Tuning a minibinder against the GSK3-beta interaction protein from Microplitis

The chemical problem at this site is how to cover a greasy helical surface while accommodating the charges around it. The target, the GSK3-beta interaction protein from Microplitis, presents a strip of phenylalanine, leucine and isoleucine side chains bordered by acidic and basic groups. Structures and outcomes here all come from computation, and nothing has been measured in an assay.

Target sequence: MIHEEKVLDENEWKIEAQAIINDVKNHVLEINISHKLPSTNNKIYLNLTTLEGFKYTIEVSSAGFSIIADQHDTITNTRTQVFETPYGLLDSISEKYRESFGNDLIDKLNNLSDS

Starting binder: SRRAERILEAMIYHGGGEAIELLEEIREEENFEEFLKELAEEILEYREEAIEEGDEEEAAEFKALAIALYEMAKKVKS

In silico complex, binder last:
Amino acid sequence: MIHEEKVLDENEWKIEAQAIINDVKNHVLEINISHKLPSTNNKIYLNLTTLEGFKYTIEVSSAGFSIIADQHDTITNTRTQVFETPYGLLDSISEKYRESFGNDLIDKLNNLSDS
Amino acid sequence: SRRAERILEAMIYHGGGEAIELLEEIREEENFEEFLKELAEEILEYREEAIEEGDEEEAAEFKALAIALYEMAKKVKS
Repeated sequence: MIHEEKVLDENEWKIEAQAIINDVKNHVLEINISHKLPSTNNKIYLNLTTLEGFKYTIEVSSAGFSIIADQHDTITNTRTQVFETPYGLLDSISEKYRESFGNDLIDKLNNLSDS
Repeated sequence: SRRAERILEAMIYHGGGEAIELLEEIREEENFEEFLKELAEEILEYREEAIEEGDEEEAAEFKALAIALYEMAKKVKS
């Protein structure tokens, strides 16, 4: 049922965040919901460590995905452009993320021939 | 290769049905797996070019195309 005012509640944001985490977790060192930065009805924060070892805080909202700090559990006044998807954000900042996707695809194709 | 180019063109411009038919015609050939790898590498190269240009929408389209190739290969192989 559509919520009044078209606002996701805090639990709905956590569900969306967990789905994102599950989608990308094999292509990063670490991604999880921030326990220090509170989620709201409008947004949730993720802590990211890329395969390169770079750390970030990501803000997730109806506007999209943006980096708001180059360390975990941190909010700053500056942020990157807003990406429409977590995949676009990771494509932009992590070469090893991009390589990991490509390597997975090739491995899957090779495993087809083994059966 | 010319076959890889034809199949990629079919996936981009003519839809998945034609691409599947072309893959089915070659699935019995001994070099089928090398062909799939060649095609996947071309799609991934286009994706990298889109990323370098900052075209998030185009990069997503090539990612979707790469996934579609894997799904077509599964269907043809089964």

The binder meets the target with its third and fourth helices. Below, residues numbered up to 78 are the binder's, and all higher numbers are the target's. Each mutant is built on, and compared with, the best design so far, which I call the baseline.

Start with E33D/E56K. Glu33 on helix 3 touches target Ser113, while Glu56 on helix 4 rests against Phe83 and Gly88 and hydrogen bonds to the backbone of Glu84 and Thr85, close to the like charge of Glu84. This mutant is predicted to bind less avidly than the baseline. It has no reliable modelled pose. Losing the backbone hydrogen bonds may matter, but the two changes cannot be separated.

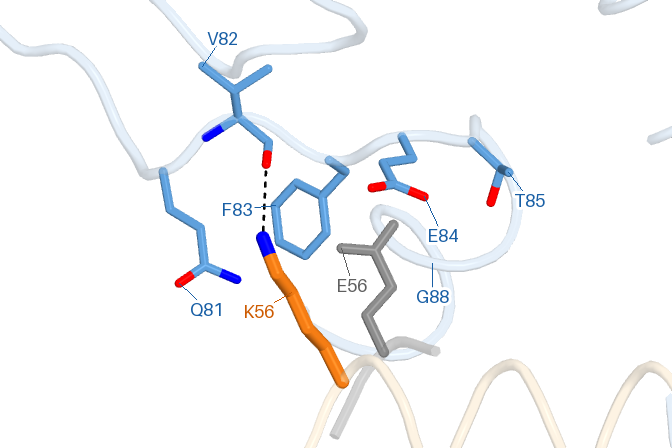
E56K near target Phe83, Glu84, Thr85 and Gly88, with the old side chain in gray, the new one in orange and target residues in blue. In every panel, a dashed line is a polar contact in that particular model; the text goes by what most predictions agree on, which may be fewer bonds.

Next is K63L, on helix 4, where the lysine lies against target Phe101. The result is a far looser predicted binder. No trustworthy pose emerges. Leucine looks like a natural partner for phenylalanine, but Asp91 is also nearby, so this spot may need a polar group.

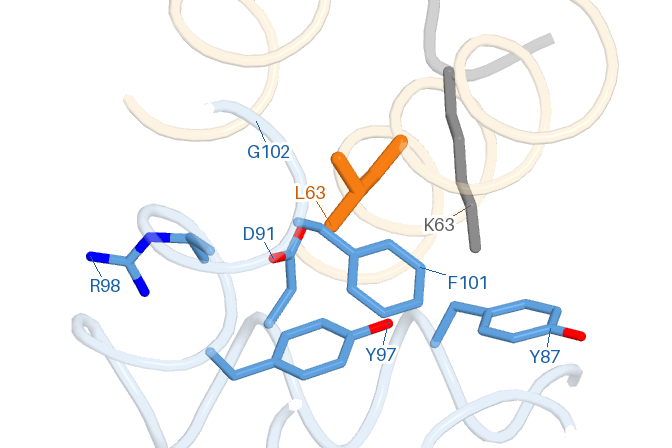
K63L amid target Tyr87, Asp91, Tyr97 and Phe101.

K63H replaces the same lysine, with its Phe101 contact, by histidine. This is likely beneficial for predicted binding. His63 nestles among Tyr87, Tyr97 and Phe101 and hydrogen bonds to Asp91 and Tyr97. A polar ring can plausibly satisfy both aromatic and polar neighbours, which leucine cannot. His63 joins the baseline.

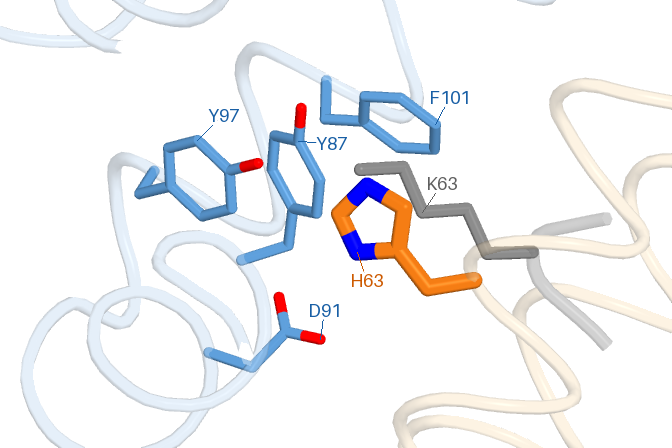
K63H with target Tyr87, Asp91, Tyr97 and Phe101.

K74D alters a helix 4 lysine that leans on target Leu112. Predicted affinity falls sharply, and the complex cannot be modelled with confidence. Aspartate lacks lysine's long hydrocarbon stem and probably brings its charge too close to the leucine.

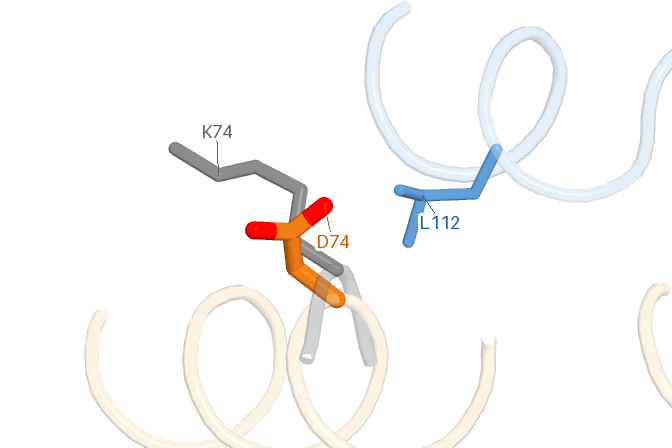
K74D beside target Leu112.

In R47Y/H63K, His63 and its aromatic and hydrogen-bonding contacts revert to lysine. Tyrosine replaces helix 3's Arg47, which forms a salt bridge with target Asp91, touches Arg98 and hydrogen bonds to its backbone. The pair is expected to bind less avidly than the baseline. Tyr47 hydrogen bonds to Asp91 and Lys63 takes over the salt bridge, but position 63 loses Tyr87 and Tyr97. That loss may contribute, given the earlier preference for histidine.

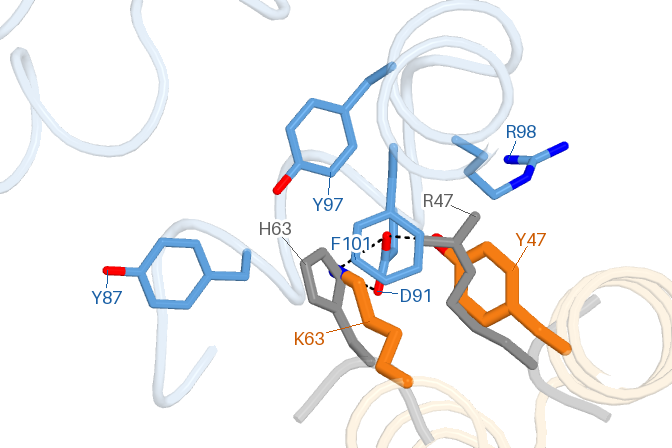
R47Y/H63K with target Tyr87, Asp91, Tyr97, Arg98 and Phe101.

R47M changes only Arg47, the partner of target Asp91 and Arg98. It gives a much looser binder in the prediction, with no dependable pose. Methionine is long and flexible too, but cannot form a salt bridge or a comparable hydrogen bond, which suggests that the arginine's polar head is what counts.

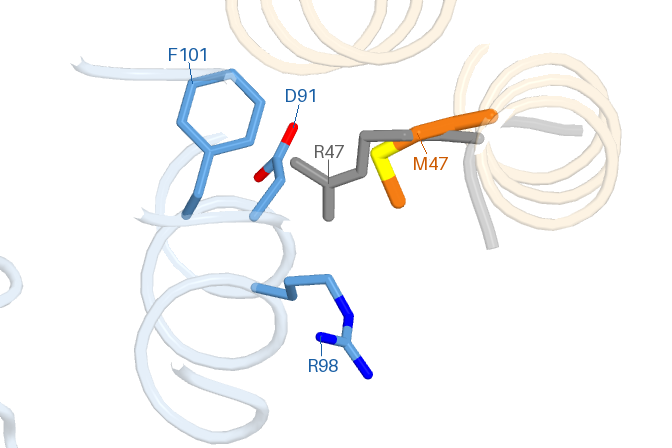
R47M, laid onto the earlier design's pose, near target Asp91, Arg98 and Phe101.

K74Y puts a ring in place of the lysine that touches target Leu112. The model marks it as detrimental to binding. Tyr74 still reaches Leu112, while Arg47 loses its hydrogen bond to the Arg98 backbone. These contacts do not clearly explain the drop, though neither replacement has lysine's flexibility or positive charge.

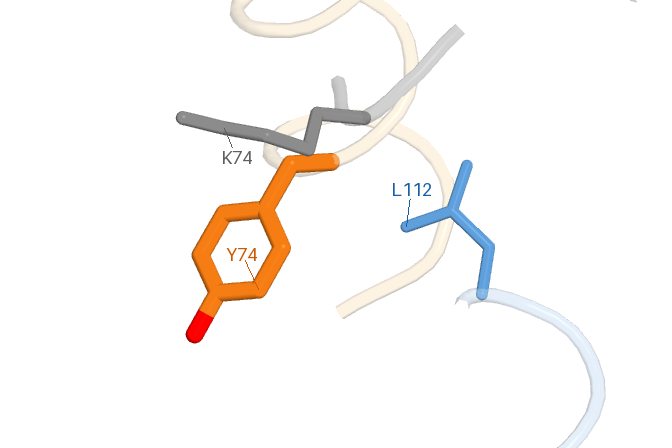
K74Y beside target Leu112.

L44I concerns the middle of helix 3, where leucine covers target Phe101, Gly102 and Leu105. Computed affinity holds roughly steady. Ile44 keeps Gly102 and Leu105 and trades Phe101 for Ile106, while Arg47 picks up Phe101. The patch seems to accept either aliphatic shape. The baseline keeps Leu44.

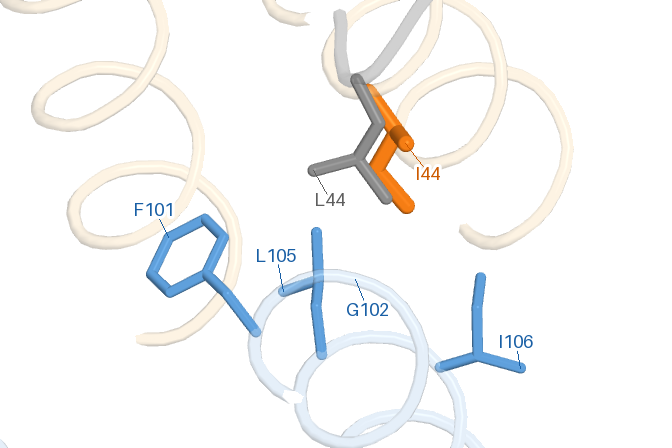
L44I over target Phe101, Gly102, Leu105 and Ile106.

K77L changes a lysine at the end of helix 4 that also contacts target Leu112. This binder is predicted to bind more avidly than the baseline. Leu77 touches the same residue, and elsewhere Arg47 gains Phe101 while Leu36 loses Leu109. The contacts say little about why, but leucine against leucine plausibly makes a better hydrophobic match. Leu77 is carried forward.

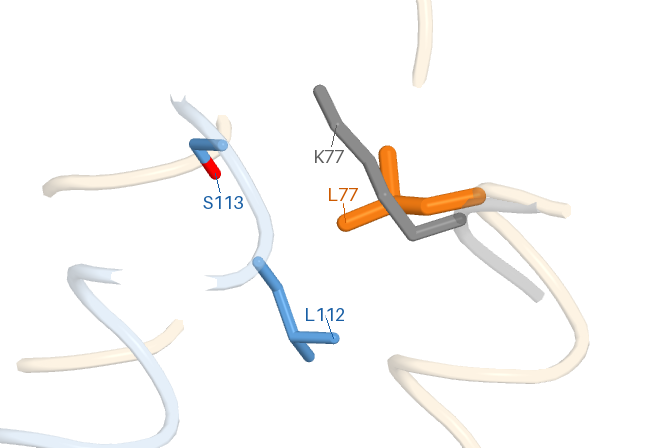
K77L near target Leu112 and Ser113.

A40T/L44Q makes helix 3 more polar where Ala40 meets target Leu105 and Leu44 spans Phe101, Gly102 and Leu105. The modelled binder is far looser. Thr40 adds Ile106, but Gln44 retains only Phe101. Polar groups probably sit poorly on this greasy stretch, although neither change is tested alone.

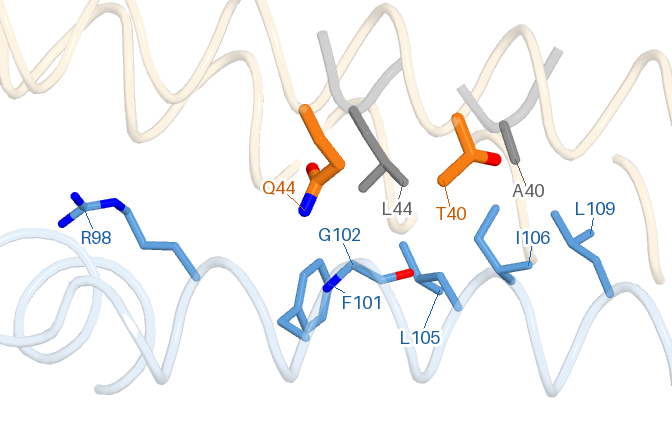
A40T/L44Q facing target Phe101, Gly102, Leu105 and Ile106.

Now R47Y by itself, in a baseline where Arg47 pairs with target Asp91 and touches Phe101. The change is predicted to be detrimental to binding. Tyr47 contacts both residues, but offers Asp91 a neutral hydrogen bond in place of a salt bridge. Together with the larger loss for methionine, this suggests that a hydrogen bond partly substitutes for the charge.

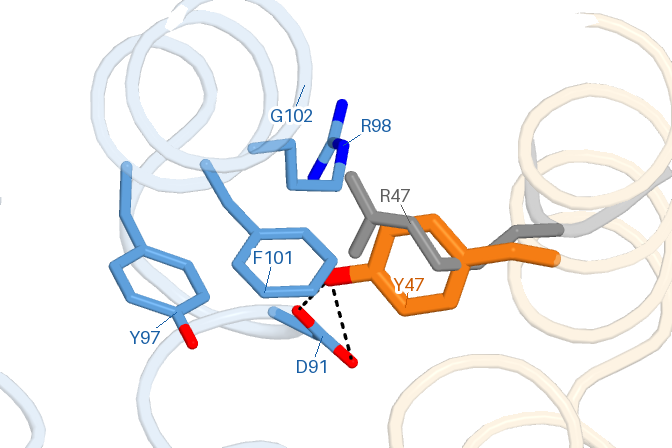
R47Y near target Asp91, Arg98 and Phe101.

E33Y replaces the glutamate that touches target Ser113. Predicted affinity stays about level. Tyr33 keeps Ser113 and adds Leu112, so extra contact at this edge apparently earns little. The baseline is unchanged.

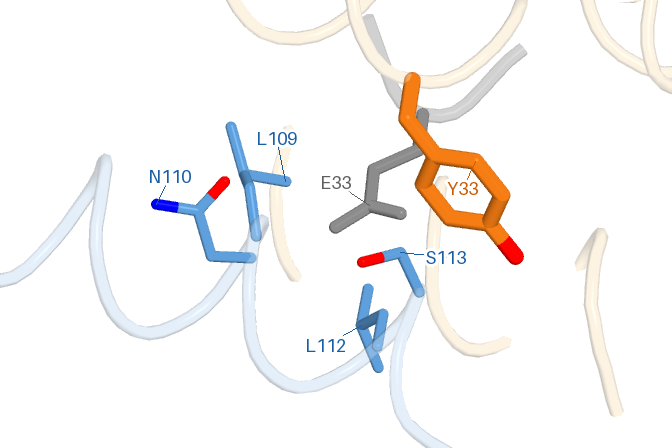
E33Y near target Leu112 and Ser113.

E41P affects a helix 3 glutamate that only grazes target Ile106. The mutant is expected to bind far less avidly. Pro41 actually sits closer against Ile106, and Glu33 and Lys37 gain hydrogen bonds to Ser113, so the contacts do not explain the loss. Proline lacks a backbone NH and probably destabilizes the helix.

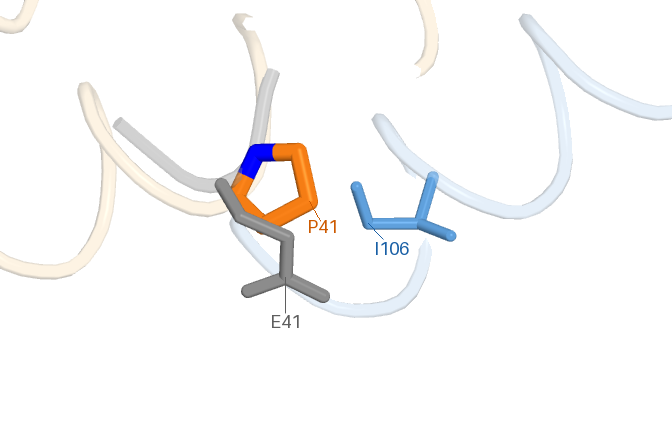
E41P beside target Ile106.

E33K/E56I changes both ends of the interface, where Glu33 touches target Ser113 and Glu56 touches Phe83. The outcome is a tighter predicted binder. Lys33 forms a salt bridge with Asp114 and hydrogen bonds to the Asn110 backbone. Ile56 lies against Phe83, Leu36 regains Leu109, and Lys37 gains Ile106 and Asn110. A complementary charge at one end and a hydrophobic match at the other both make sense, but the credit cannot be divided. Both changes enter the baseline.

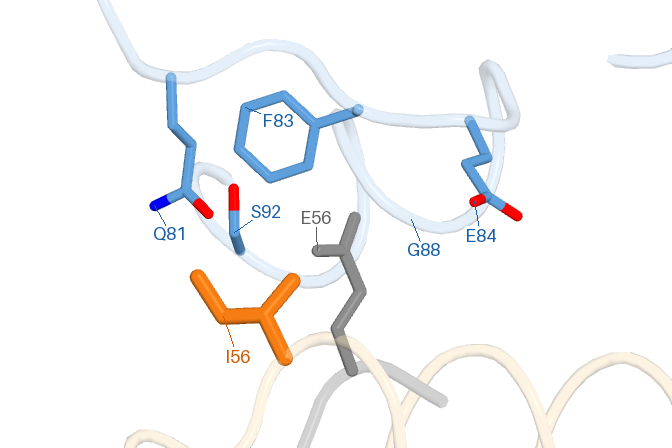
E56I near target Gln81, Phe83, Glu84 and Gly88.

A66G/A73G strips methyl groups from helix 4, where Ala66 contacts target Phe101 and Ala73 brushes Leu109 and Leu112. Modelled binding suffers. Gly66 loses Phe101 and only skims Leu105, Gly73 just reaches Leu112, and His63 loses Asp91 while gaining a hydrogen bond to Tyr97. Poorer packing and glycine's weak helix propensity could both contribute.

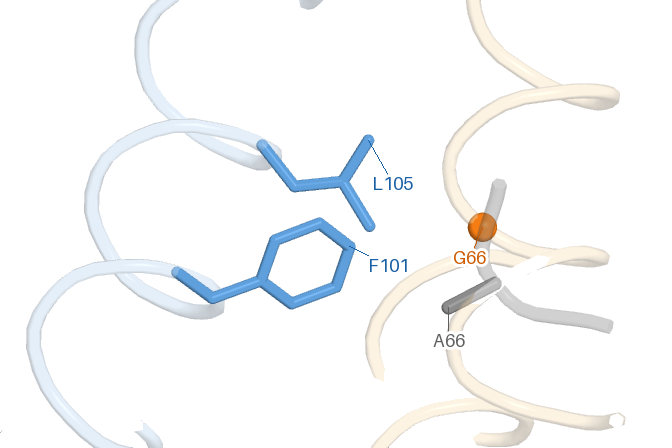
A66G opposite target Phe101 and Leu105.

Y70I shrinks a helix 4 tyrosine that lies across target Leu105, Lys108, Leu109 and Leu112. Predicted affinity drops steeply. Ile70 keeps Leu105 and Leu109 but misses the others, and His63 again loses Asp91. Being hydrophobic appears insufficient here without the ring's breadth and reach.

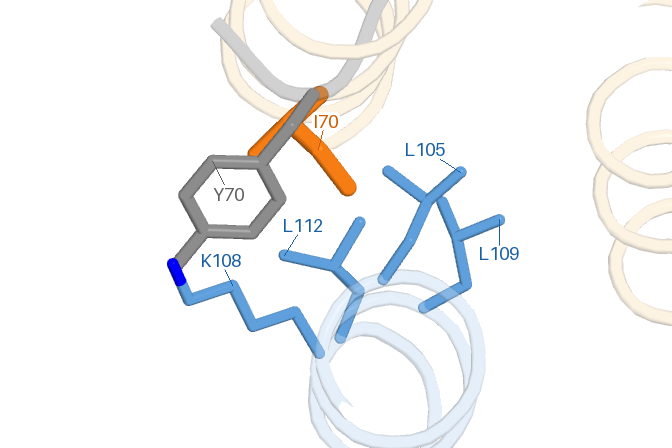
Y70I facing target Leu105, Lys108, Leu109 and Leu112.

I56Q/L77I changes the isoleucine on target Phe83 and the leucine on Leu112. This mutant is predicted to bind less avidly than the baseline. Both new residues keep those partners, while His63 loses its hydrogen bond to Asp91. Glutamine's polarity or isoleucine's branching near the backbone could be responsible, and the contacts do not settle which. Neither is kept.

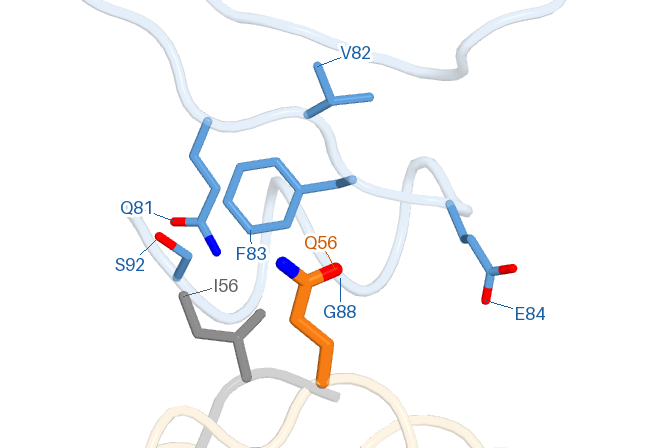
I56Q near target Gln81, Phe83, Glu84 and Gly88.

The best design overall carries E33K/E56I/K63H/K77L. It has a confidently modelled interface and is predicted to bind far better than the starting binder.

Final binder: SRRAERILEAMIYHGGGEAIELLEEIREEENFKEFLKELAEEILEYREEAIEEGDIEEAAEFHALAIALYEMAKKVLS

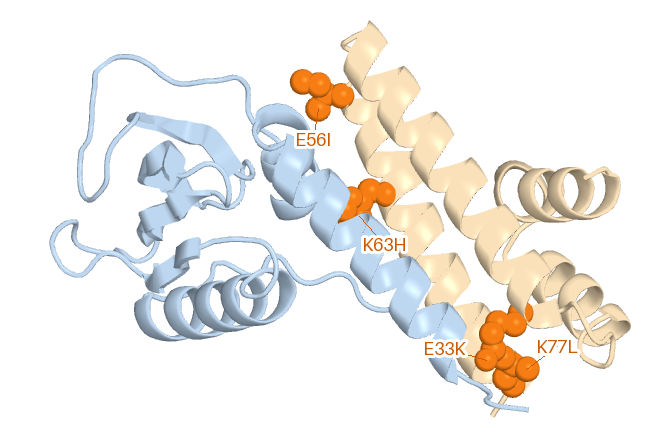
The final complex, with the target in pale blue, the binder in pale orange and side chains that differ from the start as orange spheres.

So what does this target want? The predictions favor a nonpolar centre over its Phe101, Leu105, Leu109 and Leu112. On the binder, that means leucine or isoleucine at 44, a broad tyrosine at 70 and leucine at 77, supported by Leu36, Ala40, Ala66 and Ile67. Position 74 does best with its lysine.

Around target Asp91, they favor arginine at 47 for the salt bridge and histidine at 63, which combines hydrogen bonding with aromatic contact. Nearby, Glu48 pairs with Arg98 and Ile51 rests against Asp91 and Arg98, though neither is varied here. At the edges, Lys33 facing Asp114 and Ile56 against Phe83 are favored as a pair.

The predictions argue against purely nonpolar residues at 47 or 63, aspartate or tyrosine at 74, isoleucine at 70, and making 40 and 44 polar together. They also disfavor proline at 41 and paired glycines at 66 and 73, within the helices that carry the interface.